Designing a minibinder against a Rap1a/Tai family immunity protein

Our target is a Rap1a/Tai family immunity protein from Pluralibacter gergoviae. The site we will look at is built from helices and neighboring loops, and it mixes hydrophobic side chains with charged ones.

Here is the target: MKLLPATLFAAATMTLSASAIAVDEGSNLLRDPNSLSRNDIQISGEKFLHAWLSKDDGQERLKANMYLMGVMDATEGREWCSYRRAKPGSLREAVYAFFEQLPQQRWAEPAAALIKEALMQELPCTK

And here is our starting binder, a helical miniprotein of 65 residues: MSEEDIKELREIIKEFKERFFDFLRENNISDDDDAIALFGSFYRQFYAYLYEKFGPEVLQYLASS

Predicted structure:
Amino acid sequence: MKLLPATLFAAATMTLSASAIAVDEGSNLLRDPNSLSRNDIQISGEKFLHAWLSKDDGQERLKANMYLMGVMDATEGREWCSYRRAKPGSLREAVYAFFEQLPQQRWAEPAAALIKEALMQELPCTK
Amino acid sequence: MSEEDIKELREIIKEFKERFFDFLRENNISDDDDAIALFGSFYRQFYAYLYEKFGPEVLQYLASS
Repeated sequence: MKLLPATLFAAATMTLSASAIAVDEGSNLLRDPNSLSRNDIQISGEKFLHAWLSKDDGQERLKANMYLMGVMDATEGREWCSYRRAKPGSLREAVYAFFEQLPQQRWAEPAAALIKEALMQELPCTK
Repeated sequence: MSEEDIKELREIIKEFKERFFDFLRENNISDDDDAIALFGSFYRQFYAYLYEKFGPEVLQYLASS
């Protein structure tokens, strides 16, 4: 869905209602940032892994994989380096191995931070 | 998925990342761990949009890539 800024010159165009739904509703990016909950953003490593390994709910498994891809995209080239050296499938396997070895006392840590740590460990940026 | 679909998917993801970085900047969200988790959460919520636009094939492509 593409929303063109130039249509705003029509002034009274509140065309929002019908056609803006898919992109803006799915992203929630236009919401007041004070309405964002840490439960909407931060999930624990345990909750992430449970969803990622779900055998009974393929949609939860795919949502967890999308979360992982988002974290990889956000950290690539800065925290770890890089898609030029490894395909996402290899990185997912490295993240899985990291979680497999994770001590129980760390299970409550944020999943995004744990995924970042796993990627930094697997493919550190050189020098 | 077709080559055209893959190209369109990449453009959509790029546009969402650009909007997301603008959102972080405009709202002074500077905690790197919170910003990284927002990308994860954003992609997860984005799932329904991608499914609606490309059908179930997109999920197989993203999971395998």

Every structure and every verdict here comes from computation, and none from measurement. Each mutant is made from the best design so far, which we call the incumbent, and edits always refer to the binder.

Mutant 1. We begin with G40W, which puts the largest side chain in place of a glycine in the binder's second helix. The starting design has no reliable placement on the target, so G40 has no contacts we can name. Computationally, the binder carrying G40W binds unfavorably compared with the incumbent. It cannot be placed reliably either, which leaves us without a structural explanation, and we keep the glycine.

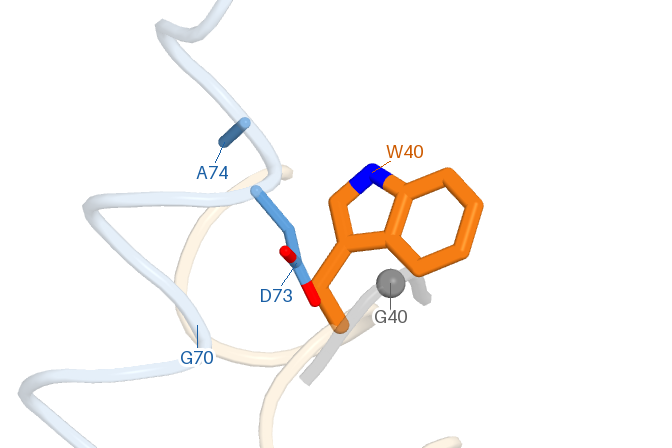
G40W near target G70, D73 and A74, with the old binder laid onto the new pose, the old side chain gray, the new one orange and target residues blue. Each close-up shows one of several predicted models, with close polar atoms joined by dashes; the text goes by what most predictions agree on, which may be fewer bonds.

Mutant 2. F16Y adds a hydroxyl to a ring in the first helix, again with no trustworthy contacts beforehand. If we introduce F16Y, what we see is tighter predicted binding. The binder now settles into a definite pose, with Y16 against target L30. Tyrosine keeps a ring that can cover a leucine, and its polar tip may suit a partly exposed position. This becomes the incumbent.

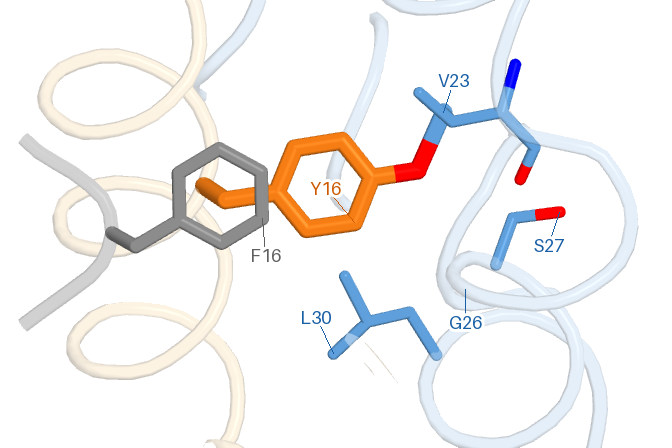
F16Y beside target V23, G26, S27 and L30.

Mutant 3. A37W enlarges a second-helix alanine that rests against target I41 and Q42. In the prediction, A37W renders the binder far less potent at binding the target. The defined pose disappears. Probably a space that fits a methyl group cannot take an indole, so A37 stays.

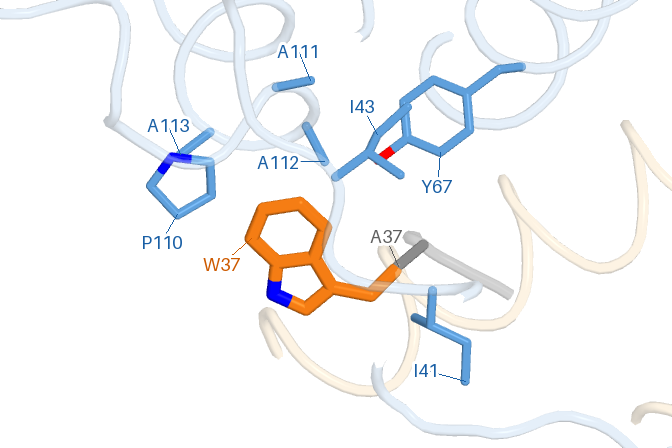
A37W among target I41, I43, Y67 and P110 to A113.

Mutant 4. Now take E26R+F39A+R44W. In the first helix, E26 has no lasting contact. In the second, F39 lies on target A74, while R44 leans on target K63 and Y67 and hydrogen-bonds to the backbone of target D40. Relative to the incumbent, these edits leave the modelled association about the same. The binder shifts: A39 meets target G70, W44 spreads over target I43, K63, A64 and Y67, and binder F21 picks up target D73 and A74. R26 stays free. New packing may offset what is lost, but we carry nothing forward.

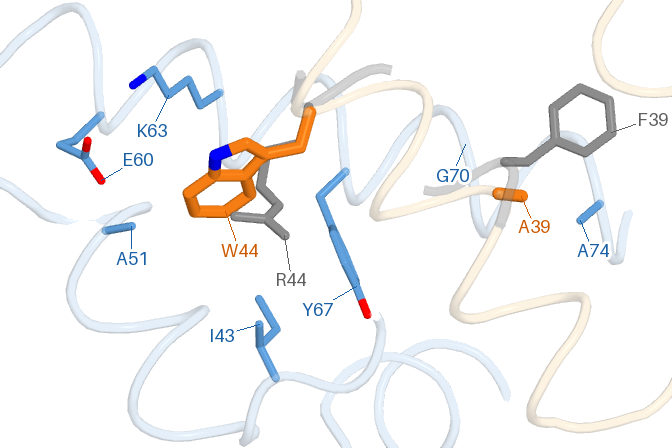
R44W and F39A with target I43, K63, Y67, G70 and A74.

Mutant 5. F23Y+A37L+K53I changes a first-helix ring lying on target P33, the alanine against target I41 and Q42, and a second-helix lysine with no stable partner. Note what happens with this trio: predicted binding goes down. No dependable pose remains, and we drop the edits. We cannot single one out, although both mutants that enlarge A37 lose their pose, which hints at crowding there.

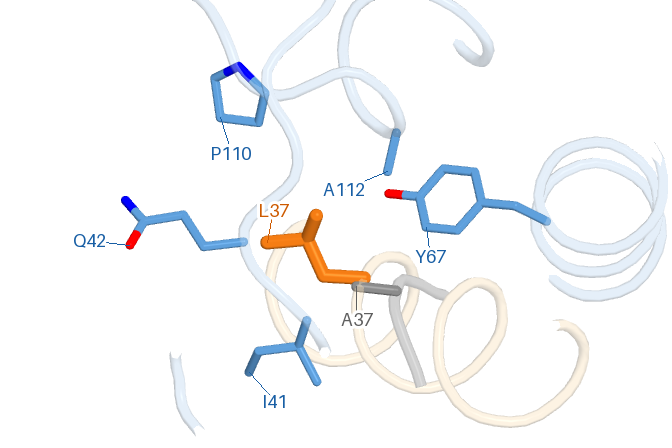
A37L beside target I41, Q42, Y67, P110 and A112.

Mutant 6. F23L+F42Y alters two rings facing a target loop: F23 on target P33, and F42, in the second helix, on target L29. The binder with this pair is expected to bind less avidly than the incumbent. Its placement becomes uncertain. A smaller side chain at 23 or an added hydroxyl at 42 could disturb hydrophobic packing, but we cannot tell which matters. Both phenylalanines stay.

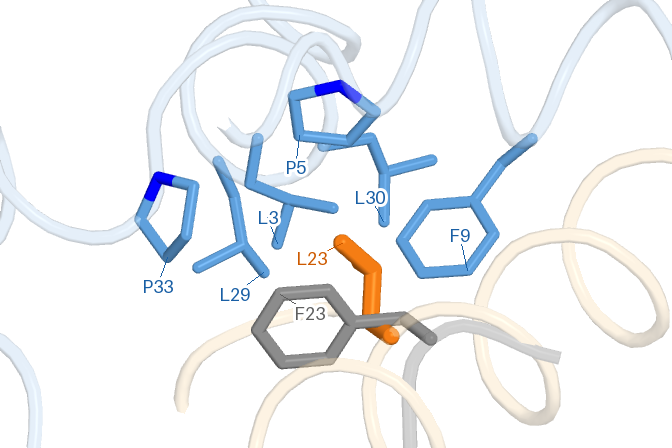
F23L, with the mutant laid onto the earlier design's pose, near target F9, L29, L30 and P33.

Mutant 7. E15A+F42M removes a first-helix charge that has no regular partner and replaces the ring on target L29. Computationally, this binder binds comparably to the incumbent. M42 rests on target L30, and A15 stays off the interface. Binder K17 reaches target D73, while binder R44 loses its hydrogen bond to the backbone of target D40. Flexible, nonpolar methionine seems a passable substitute for phenylalanine, but the incumbent stands.

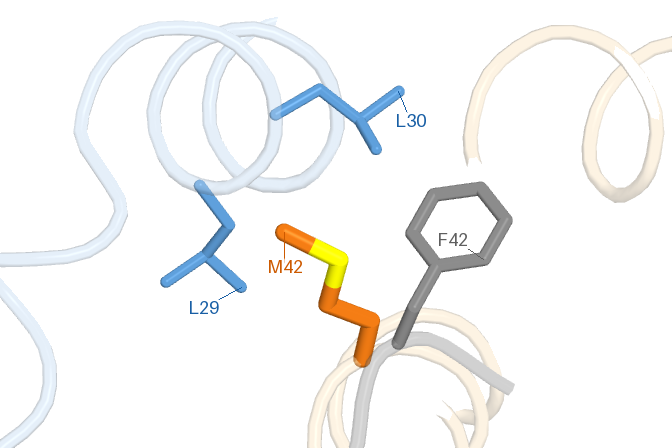
F42M next to target L29 and L30.

Mutant 8. E15D+L38N shortens that same glutamate and makes a polar residue of the second-helix leucine that lies against target I41. If we introduce the pair, what we see is looser predicted binding. The pose is no longer well defined. Asparagine is a poor partner for isoleucine, and both new residues favor helices less than the old ones, so either effect may contribute. We keep neither edit.

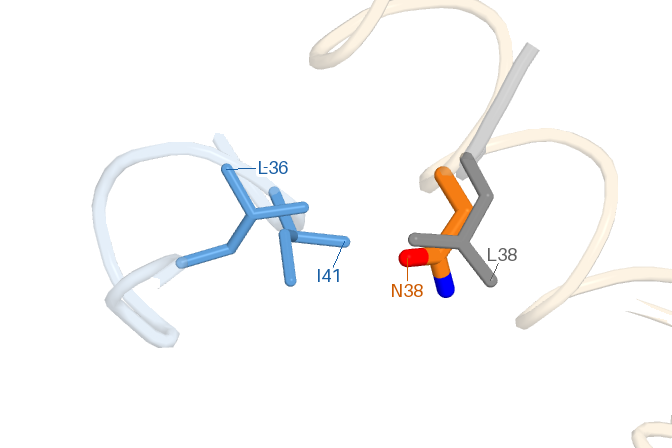
L38N next to target L36 and I41.

Mutant 9. Y43S removes a second-helix ring that covers target M66, M69, G70 and D73 and hydrogen-bonds to that aspartate. As modelled, Y43S renders the binder neither more nor less potent at binding. S43 only grazes target M66 and G70. The binder moves, giving up contacts with target L29 and P33 and a backbone hydrogen bond to target D40, while its Y16 finds target L29 and its F20 and F23 find target L36. That repacking may compensate for the missing ring. We stay with Y43.

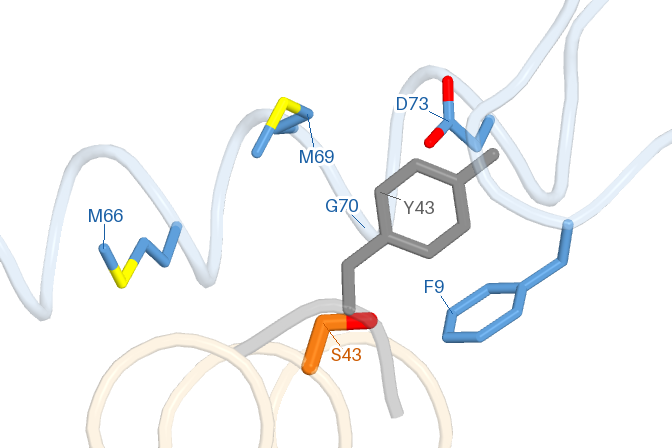
Y43S with target F9, M66, M69, G70 and D73.

Mutant 10. E11R+Q45D+E52K reverses two charges without stable contacts, one each in the first and second helices, and makes an acid of Q45, a second-helix residue that brushes target E25, G26, L29 and L36. Relative to the incumbent, these edits greatly strengthen the predicted association. D45 forms a salt bridge with target R31. The pose shifts, so that binder F20 and F23 settle on target L36, with F23 also on target S37. Packing on target P33 and L29 is lost, along with the hydrogen bond from binder S41 to target D40. The salt bridge is a tempting explanation, but R11 and K52, though out of contact, change the overall charge and may help too. All three edits enter the incumbent.

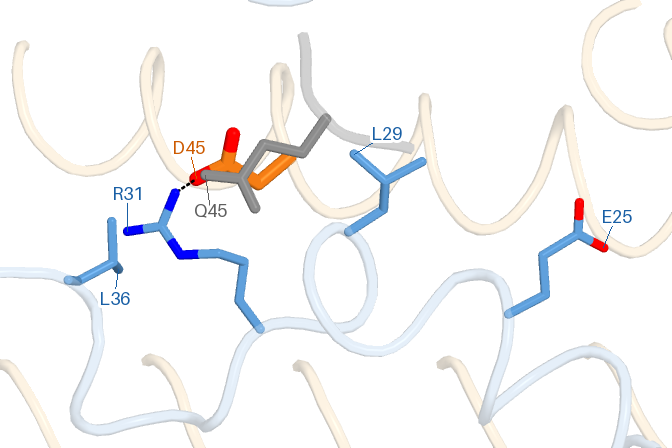
Q45D with target E25, L29, R31 and L36.

Mutant 11. D32R+A48V edits the second helix, where D32 makes a salt bridge with target R78 and A48 touches target K63. The binder with this pair is expected to bind more avidly than the incumbent. In a shifted pose, R32 pairs with target E79, hydrogen-bonds to the backbone of target A74, and lies along target R78 despite their like charges. V48 stays on target K63, and binder N27 gains target R38. Arginine's reach and valine's extra nonpolar surface could each contribute, and we carry both forward.

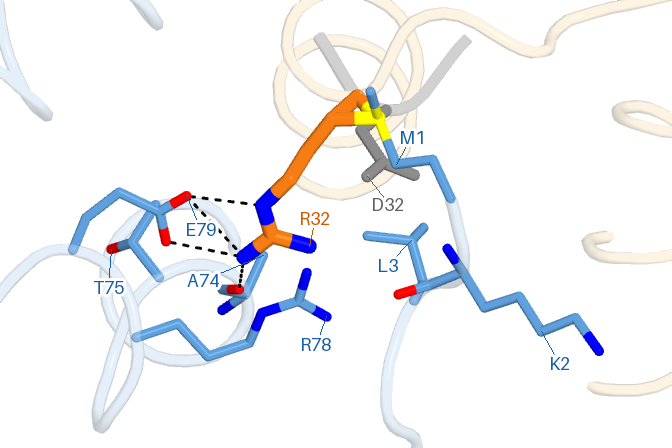
D32R with target A74, T75, R78 and E79.

Mutant 12. R19L+A63R replaces a first-helix arginine that skims target N34 and a third-helix alanine with no lasting contact. Computationally, this binder binds unfavorably compared with the incumbent. L19 finds no partner, and R63 only brushes target M69 and P88. As the binder moves, its R44 and L59 gain target M66, but its Y43 leaves target D73 and its N27 leaves target R38. That looks like a poor exchange, and we set both edits aside.

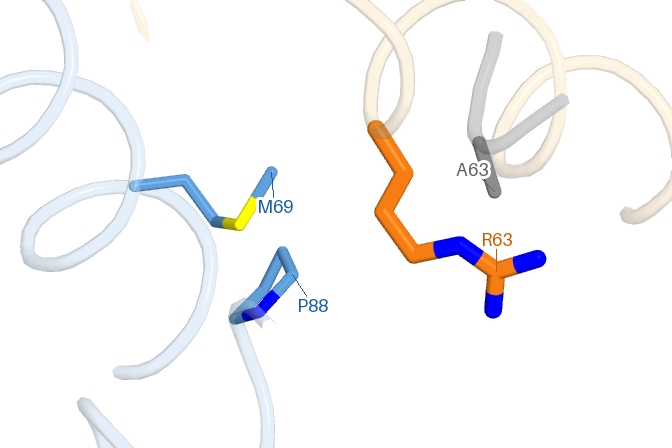
A63R near target M69 and P88, with the old binder laid onto the new pose.

Mutant 13. Here is A63R alone, at that same unengaged alanine. If we introduce it, what we see is looser binding in the model. R63 rests on target Y83, and the pose shifts. Binder D45 regains a salt bridge with target R31, which the incumbent no longer has. However, binder R44 loses one with target D40 and ends up near the positive target R31, and binder N27 again leaves target R38. So this edit is unfavorable by itself, perhaps because it draws the binder off better contacts. A63 stays.

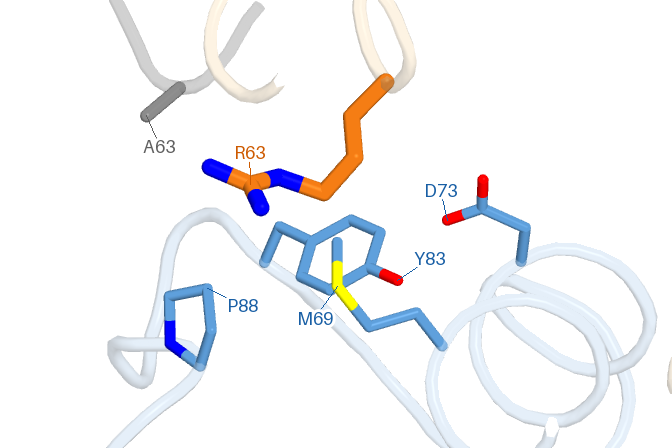
A63R with target M69, D73, Y83 and P88, with the old binder laid onto the new pose.

Mutant 14. S41Y+A63R combines that arginine with a larger residue at S41, which sits in the second helix against target D40. The pair renders the binder less potent at binding, by prediction. The pose is now a different one. Y41 covers target D40 and I41, while R63 contacts target M69, Y83 and P88, hydrogen-bonds to that tyrosine and forms a salt bridge with target D73. These attractive contacts do not explain the decline, and the incumbent remains.

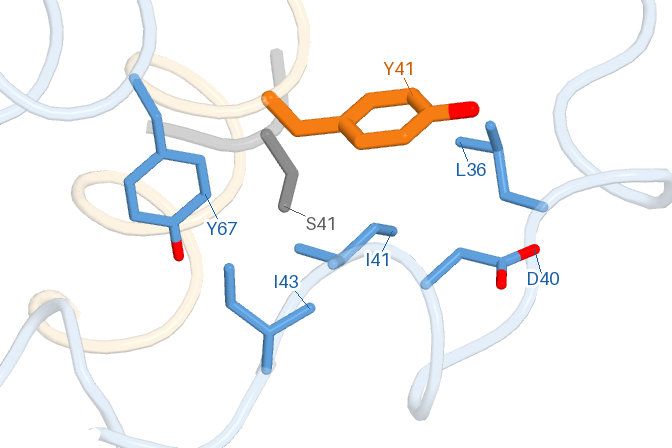
S41Y among target L36, D40, I41, I43 and Y67.

Mutant 15. D45Q restores the original glutamine, where the incumbent's aspartate only lightly touches target P33, S35 and L36. Relative to the incumbent, D45Q weakens the computed association. Q45 gains a hydrogen bond to target S35, and the pose shifts. This single edit tells us that aspartate is preferred even without a steady salt bridge, possibly through longer-range attraction to target R31. We keep D45.

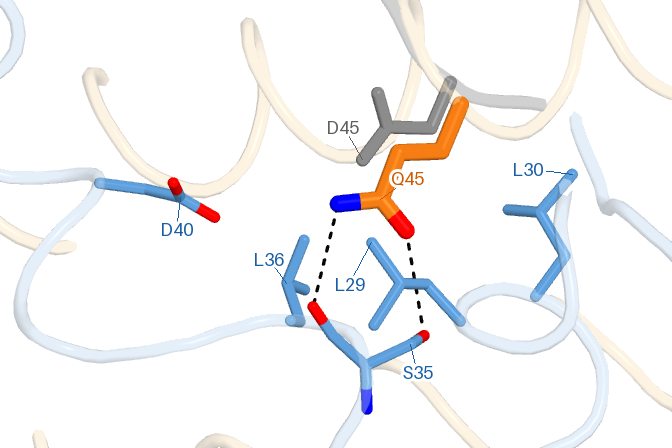
D45Q near target L29, L30, S35, L36 and D40, with the old binder laid onto the new pose.

Mutant 16. Y16E+A63Y+S65P edits the first helix, the third helix and the binder's tail, at positions that have no stable target contact in the incumbent. Note the result for these three: predicted binding goes down. Y63 lies on target M69 and P88, while E16 and P65 stay free. The binder shifts, its L59 gaining target M66 and its N27 losing target R38. Bulk at 63 may again be displacing it, though the other edits could share the blame. None is kept.

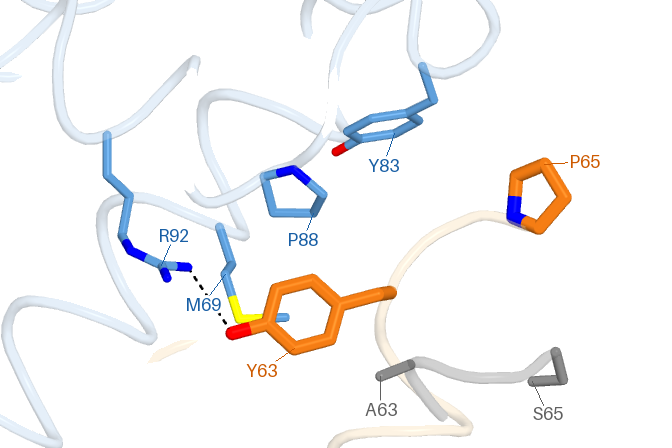
A63Y and S65P with target M69, Y83, P88 and R92, with the old binder laid onto the new pose.

Our best design overall is therefore mutant 11, which carries E11R+F16Y+D32R+Q45D+A48V+E52K. It has a confidently modelled interface and is predicted to bind far better than the start.

Here is its sequence: MSEEDIKELRRIIKEYKERFFDFLRENNISDRDDAIALFGSFYRDFYVYLYKKFGPEVLQYLASS

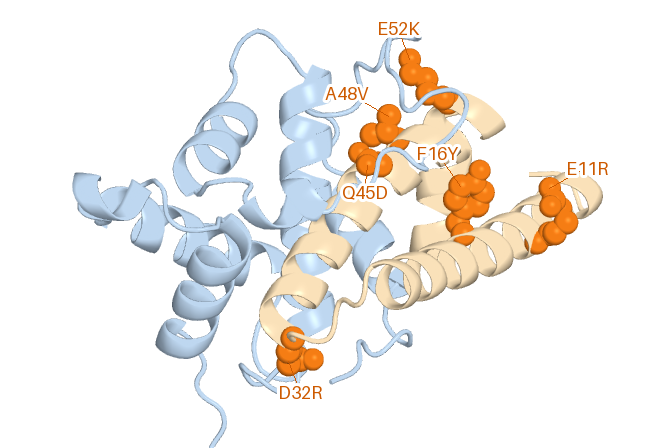
The final complex, with the target pale blue, the binder pale orange and the side chains that differ from the start as orange spheres.

So what does this target want? The predictions favor a binder whose second helix lays a hydrophobic face across the site. Binder I36 and F39 meet the patch around target A74, Y43 and Y47 cover target L8 and M66, L38 sits on target I41, and V48 on target K63. From the first helix, I13 touches target F9, and the rings of F20 and F23 cover target L36. Charged residues complete the interface: binder R32 pairs with target E79, D33 with target K116, and R44 with target D40.

The predictions also favor aspartate over glutamine at binder position 45 and, at least early on, tyrosine over phenylalanine at 16. Positions 39, 43 and 44 can be changed with little net effect when the binder repacks. What the predictions suggest avoiding is bulk at 37 and 63 and, less certainly because the edits came in groups, a polar residue at 38 or a replacement for F23. Above all, they favor keeping the whole interface seated, since a new salt bridge or hydrogen bond can come with weaker predicted binding overall.